# Designing an antibody against an MmcQ/YjbR family protein

A surface that mixes greasy side chains with negative charges poses two problems at once: a binder has to cover the former without stranding the latter away from water or a polar partner. The site on this target, an MmcQ/YjbR family DNA-binding protein from Bacteroidales, was such a surface. A loop carrying a phenylalanine and three acidic residues lay beside strands bearing valines and a tryptophan.

Target sequence: MDLMDCRDYILSLPEVEESQSFDDEVVVYKIGGKWFAVVIFSRGGYLAVKCNPDRAIILRDRYSAITPAWHFNKRHWNDLLVAQLPDEVVKREIRHSYFCVVKKGVVPKSRRCELLVLASEAGIVDDAELFY

Starting antibody Fv: VH: EVQLVESGGGLVKPGGSLRLSCAASGFDSRLHRMHWVRQAPGKGLEWVSSIKVLLGIKYYADSVKGRFTISRDNSGNSLFLQMNSLRVEDTAVYYCARSVSMRVGGRKSLVIDNWGQGTLVTVSS VL: QSVLTQTPSASGTPGQRVTISCSGSRSNFGRLDIYWFQQFPGAAPQLLIYRNDERLSGVPARFSGSKSDTSASLAISGLRSEDEAHYYCAAFDRSRNAEVFGGGTKVTVL

Predicted starting complex, target first:
Amino acid sequence: MDLMDCRDYILSLPEVEESQSFDDEVVVYKIGGKWFAVVIFSRGGYLAVKCNPDRAIILRDRYSAITPAWHFNKRHWNDLLVAQLPDEVVKREIRHSYFCVVKKGVVPKSRRCELLVLASEAGIVDDAELFY
Amino acid sequence: EVQLVESGGGLVKPGGSLRLSCAASGFDSRLHRMHWVRQAPGKGLEWVSSIKVLLGIKYYADSVKGRFTISRDNSGNSLFLQMNSLRVEDTAVYYCARSVSMRVGGRKSLVIDNWGQGTLVTVSS
Amino acid sequence: QSVLTQTPSASGTPGQRVTISCSGSRSNFGRLDIYWFQQFPGAAPQLLIYRNDERLSGVPARFSGSKSDTSASLAISGLRSEDEAHYYCAAFDRSRNAEVFGGGTKVTVL
Repeated sequence: MDLMDCRDYILSLPEVEESQSFDDEVVVYKIGGKWFAVVIFSRGGYLAVKCNPDRAIILRDRYSAITPAWHFNKRHWNDLLVAQLPDEVVKREIRHSYFCVVKKGVVPKSRRCELLVLASEAGIVDDAELFY
Repeated sequence: EVQLVESGGGLVKPGGSLRLSCAASGFDSRLHRMHWVRQAPGKGLEWVSSIKVLLGIKYYADSVKGRFTISRDNSGNSLFLQMNSLRVEDTAVYYCARSVSMRVGGRKSLVIDNWGQGTLVTVSS
Repeated sequence: QSVLTQTPSASGTPGQRVTISCSGSRSNFGRLDIYWFQQFPGAAPQLLIYRNDERLSGVPARFSGSKSDTSASLAISGLRSEDEAHYYCAAFDRSRNAEVFGGGTKVTVL
């Protein structure tokens, strides 16, 4: 996948909002007002995504194309070099980030439940048990 | 509503230090180039410093380089200006300001669109 | 360093047209997008005009901007007593990653 393919997939998820910085240097993807995916074009082909901390460590060990995020909390965020990863890995980590933010960041609880129902109706699942 | 609120101004002796704060609300400052601009009493506007907040890329006017440091709140929506080795000529109202990209006919221009009300810094013996 | 130069003052009677000029280095000025601020005594600057001639929403139509390769102008038609303020031209100089301001023009309503 390239970054445009990632954008199309991200925007296919329910209720995603896209925002850009001035000069179009940064593109941010939000759910419920919270950031879950970020492109910084000066990074050169990276997508920053939120990740469970234990999962993040395993992924960085398994894939050289997954590194601690340069501009975000390195415990909770990964940088994905998307062109050097299998497409399904990139899509899975996008979904995982979306659900991390929805389950823990979005308030009130009714909005969280509403988003989870919309995701289920769209056939979108969190592969959080990948490493068990 | 976009708001910028400066604080930390006051009276200080030459050679002293002050730290200014800018609390931003109504927008996410991480997506903006933010500025400090000063105005000496009876004088014009002078750009002091800017930051691309998310990226942490910082710019300074030659008159303050090495003495002033712009920074951001790692977890909040605030901007700071650390002012060291203050001189009498640093006496001014200090404004926090936001830039946006405005599109007309598909072309973008960078514009300061919002200012705080300023905080006064007086450097005097 | 790009320096914008303004005449320091302008005046007119109510109903007249007042024009404020702004210029810079010939080699750089043509590439700049000029914007204009109004500043009342004791207040922060407020944006009036951006990208040379675009009025911000809510700015009266009597304010207009223009730009050539060598200069920019702010015109106030139908001058009113509430227009008495300082006016600054400004630009973002991409080559220096710096905001630049003109020295300001005080408009006096006689």

All structures and binding effects described here were predicted by computer, not measured. The prefixes H: and L: mark the antibody's heavy and light chains, and residues without a prefix belong to the target. Numbering runs sequentially along each chain.

In the starting model, H:R30 and H:L31 of CDR-H1 lay against W35, while H:L54 and H:L55 of CDR-H2 covered V26 and nearby nonpolar residues. H:R33 and H:K52 met F22. Salt bridges joined H:K52 to E25, H:K108 to D24 and L:R94 to D23. Each step edited the parent sequence, meaning the best design up to that point, and was compared with it.

Step 1. H:R30L/H:S101I/H:L110P made the modelled interaction much weaker. H:R30 had rested on W35, while in CDR-H3, H:S101 had grazed D23 and H:L110 had made no consistent contact. The variant could not be placed reliably on the target. Proline may have distorted CDR-H3, but the three edits could not be judged separately.

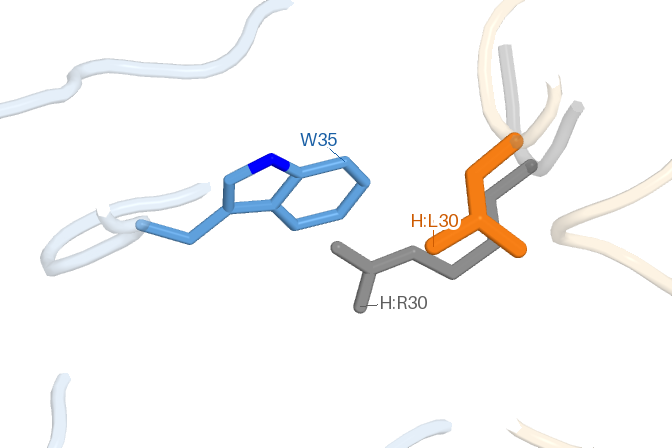
H:R30L beside W35, with the old side chain in gray, the new one in orange and the target in blue. Dashes in these pictures mark polar contacts in a single prediction; only those that persist from model to model count as bonds in the text.

Step 2. With H:L31F, the modelled interaction became far weaker. The leucine had fitted against S21 and W35, and no dependable binding pose emerged with phenylalanine. Both are hydrophobic, so the larger, rigid ring was probably a poor match in shape.

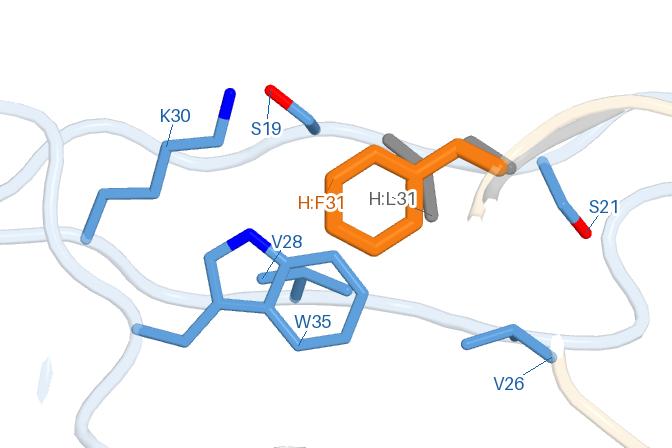
H:L31F laid onto the parent's pose, near S21, V26, V28 and W35.

Step 3. H:S101G strengthened the modelled interaction and entered the parent sequence. A faint contact with D23 gave way to an equally faint one with F22, and the salt bridge between L:R94 and D23 disappeared. These contacts did not explain the gain. Lacking a side chain, glycine may have let CDR-H3 settle more comfortably against the target loop.

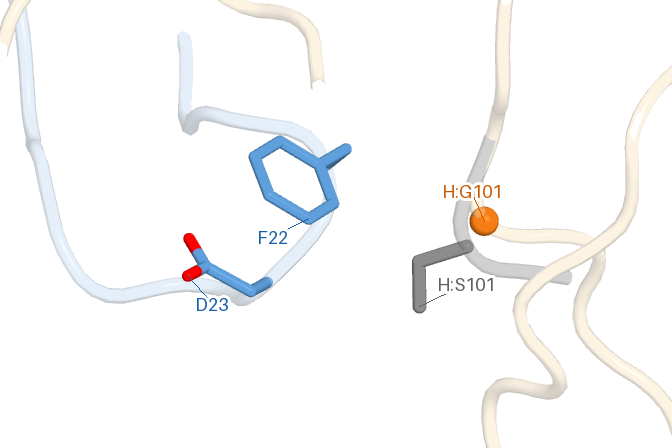
H:S101G with target residues F22 and D23.

Step 4. H:K108S, in CDR-H3, left the modelled interaction much weaker. The lysine had lain against D24 and paired with its negative charge, whereas the serine variant had no reliable pose. A short, neutral side chain presumably lacked both the reach and the charge to hold the acidic loop.

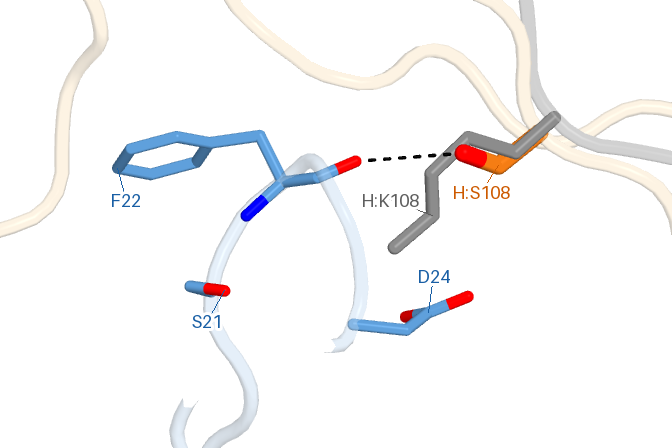
H:K108S with target residues S21, F22 and D24.

Step 5. After H:D28E in CDR-H1, the modelled interaction got stronger, and the edit was kept. Aspartate had only brushed W35, but glutamate formed a hydrogen bond to it. Since the charge was unchanged, the likely benefit was the reach of one extra methylene group.

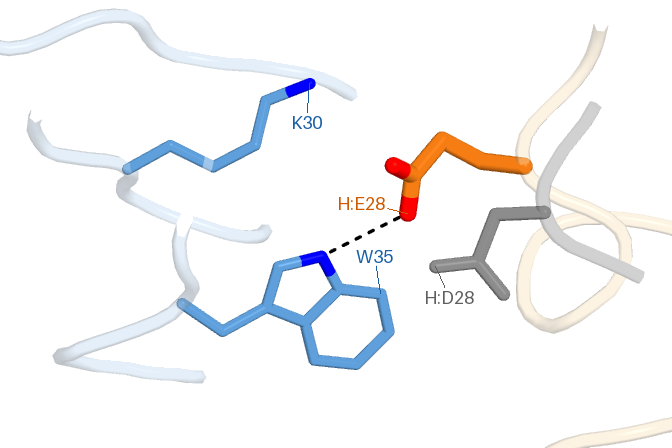
H:D28E with target residues K30 and W35.

Step 6. H:R30G weakened the modelled interaction and was dropped. Arginine had packed against W35, which glycine hardly reached. Contacts shifted elsewhere too: H:L31 picked up S19, Q20 and V26 but lost a backbone hydrogen bond to F22, and both H:R33 and H:K52 lost their packing against F22. The arginine may therefore have helped position its neighbours as well as covering the tryptophan.

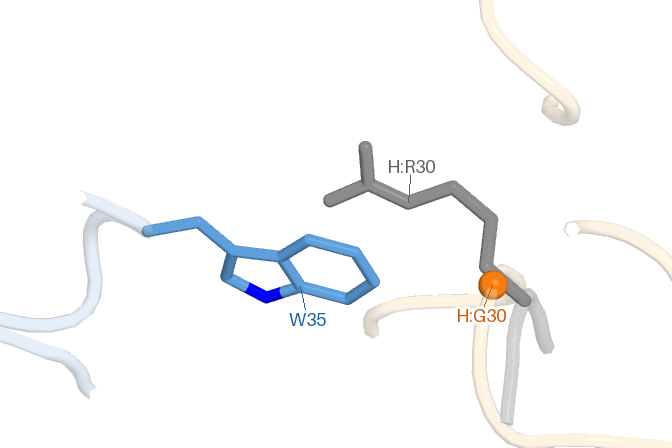
H:R30G beside target residue W35.

Step 7. The CDR-H3 combination H:S99G/H:R103Y/H:K108Y gave a far weaker modelled interaction, with no trustworthy pose. In the parent sequence, H:S99 had skimmed F22, both basic residues had formed salt bridges to D24, and H:K108 had also hydrogen-bonded to the F22 backbone. Removing two positive charges beside an aspartate was a plausible cause, consistent with step 4, although no edit was isolated here.

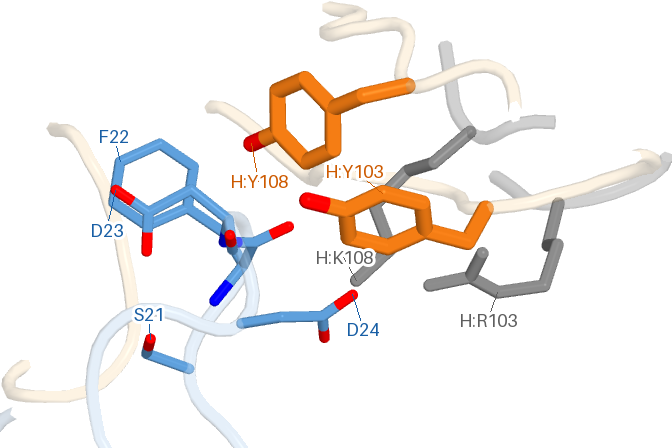
H:R103Y/H:K108Y laid onto the parent's pose, near S21, F22, D23 and D24.

Step 8. H:H32F/H:L54I/H:G101E weakened the modelled interaction sharply. H:L54 had nestled among V26, W35 and F72, while H:H32 and H:G101 had been at the fringe of F22. The new contacts could not be determined with confidence. Isoleucine's different branching, an added acid near an acidic loop, or the larger ring at H:32 could each have contributed.

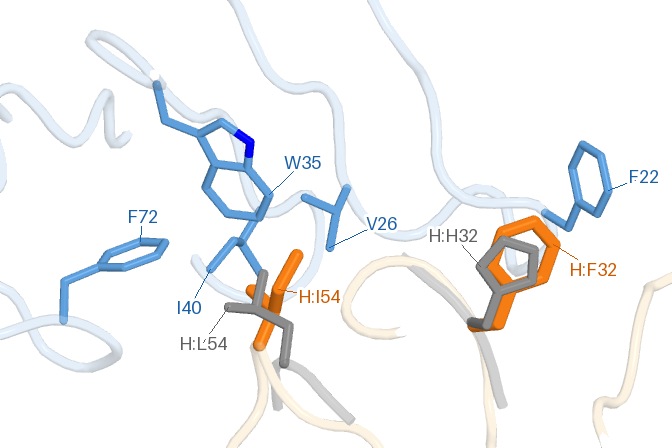
H:H32F/H:L54I with target residues F22, V26, W35, I40 and F72.

Step 9. The single edit H:L54G made the modelled interaction much weaker. It removed the side chain that had spanned V26, W35 and F72, and the model found no convincing placement. This suggested that the leucine was a hydrophobic anchor, shielding several nonpolar target residues from water at once.

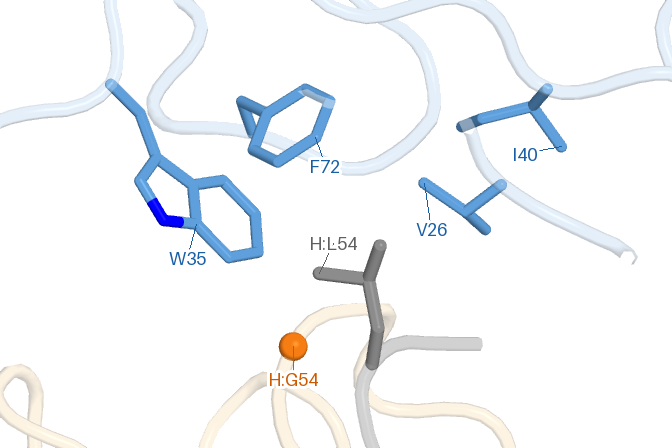
H:L54G with target residues V26, W35, I40 and F72.

Step 10. With H:L31Y/H:H32E/H:L54A, the modelled interaction was far weaker and the pose uncertain. Both leucines that had contacted W35 were replaced, one by a bulky ring and the other by a methyl group. H:32, previously just touching F22, also acquired a negative charge near the acidic loop. Steps 2 and 9 made the leucine edits reasonable suspects without settling their shares.

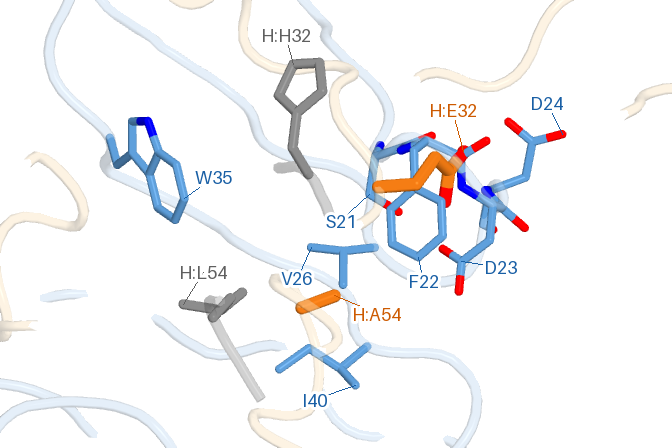
H:H32E/H:L54A laid onto the parent's pose, near F22, D23, D24, V26 and W35.

Step 11. H:L31F, now on a parent sequence carrying H:D28E/H:S101G, again made the modelled interaction much weaker. Leucine had contacted S21 and W35, with its backbone hydrogen-bonded to that of F22. The variant had no reliable pose, so the retained edits had apparently not helped the site accept a ring.

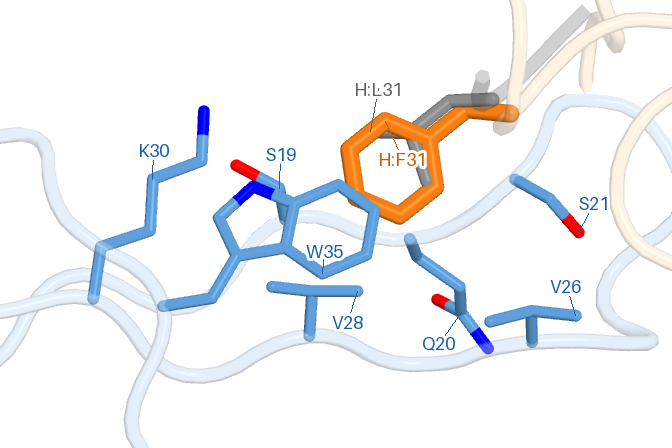
H:L31F among target residues including S21, V26, V28 and W35.

Step 12. H:G101V produced a far weaker modelled interaction. Glycine had made only glancing contact with F22, yet the valine variant could not be confidently positioned. Glycine had improved on serine, and designs with isoleucine or glutamate here had fared badly, albeit alongside other edits. The pattern pointed to a need for space or backbone freedom.

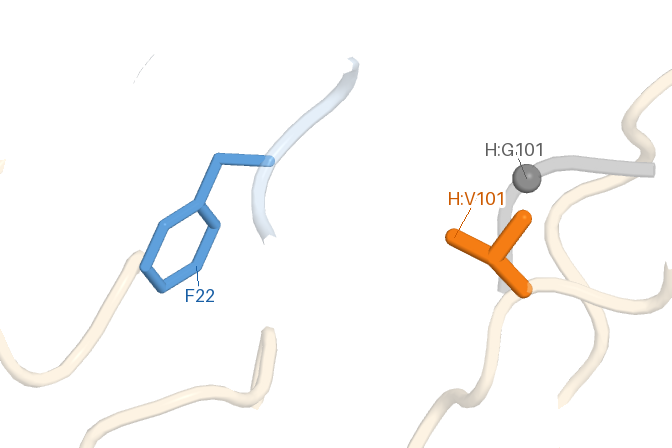
H:G101V beside target residue F22.

Step 13. H:H32S/H:R33Q/H:L110I made the modelled interaction stronger, and all three edits joined the parent sequence. Serine at H:32 stayed at the margin of F22, and glutamine at H:33 packed against that ring as arginine had. H:L110 had by now come to rest on F22, and isoleucine kept that contact while adding D23. Elsewhere, H:L31 gained V26 and V28, and H:E28 exchanged its hydrogen bond to W35 for packing. A snugger overall fit seemed the likely reason, though no single edit could be credited.

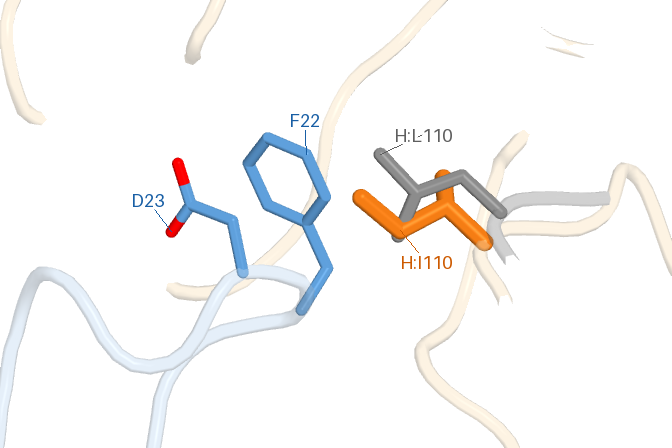
H:L110I with target residues F22 and D23.

Step 14. On this updated parent sequence, H:L31F greatly weakened the modelled interaction. This time the new contacts could be read. Phenylalanine preserved those with S21, V28 and W35, along with the backbone hydrogen bond to F22. It added S19 and Q20 but lost V26. Trading a nonpolar partner for polar ones may have been costly, even though the ring touched more of the target.

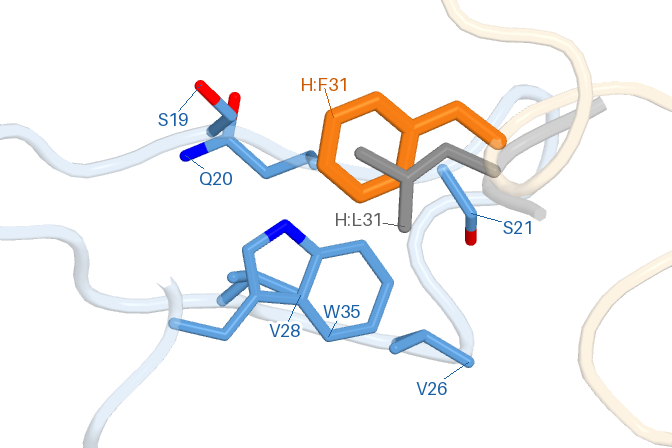
H:L31F with target residues S19, Q20, S21, V26, V28 and W35.

The best design was the one from step 13, carrying H:D28E/H:H32S/H:R33Q/H:S101G/H:L110I. Its modelled interaction was much stronger than that of the starting antibody, and its interface was predicted with confidence.

Final sequence: VH: EVQLVESGGGLVKPGGSLRLSCAASGFESRLSQMHWVRQAPGKGLEWVSSIKVLLGIKYYADSVKGRFTISRDNSGNSLFLQMNSLRVEDTAVYYCARSVGMRVGGRKSIVIDNWGQGTLVTVSS VL: QSVLTQTPSASGTPGQRVTISCSGSRSNFGRLDIYWFQQFPGAAPQLLIYRNDERLSGVPARFSGSKSDTSASLAISGLRSEDEAHYYCAAFDRSRNAEVFGGGTKVTVL

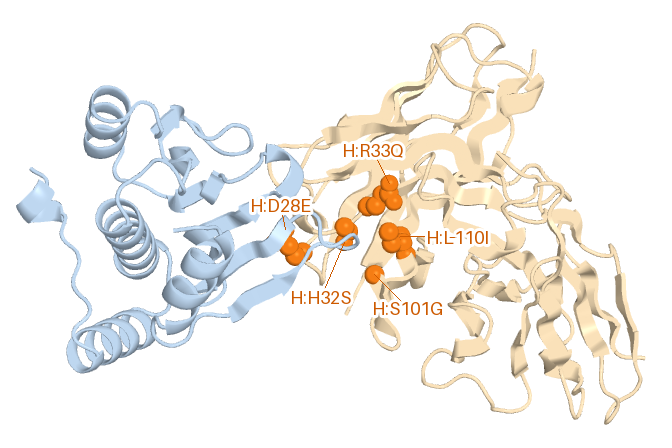
The whole final complex, with the target in pale blue, the antibody in pale orange and side chains that differ from the start as orange spheres.

On the nonpolar part of this target, the predictions favored leucine at two positions: H:31 against S21, V26, V28 and W35, and H:54 against V26, W35 and F72. They also favored the long side chains of H:E28 and H:R30 beside W35. H:L55 extended the interface to I40 and H71 but was never varied.

At the acidic loop, the predictions favored a long, positive side chain at H:108, where lysine paired with D24 and hydrogen-bonded to the backbone of S21 and F22. H:R103 also paired with D24, and H:K52 with D23, though neither was tested alone. H:Q33, H:K52 and H:I110 surrounded F22, with glycine preferred nearby at H:101. By these predictions, the things to avoid were an aromatic ring at H:31, bulk at H:101, stripping the side chain from H:30 or H:54, and removing the positive charge at H:108.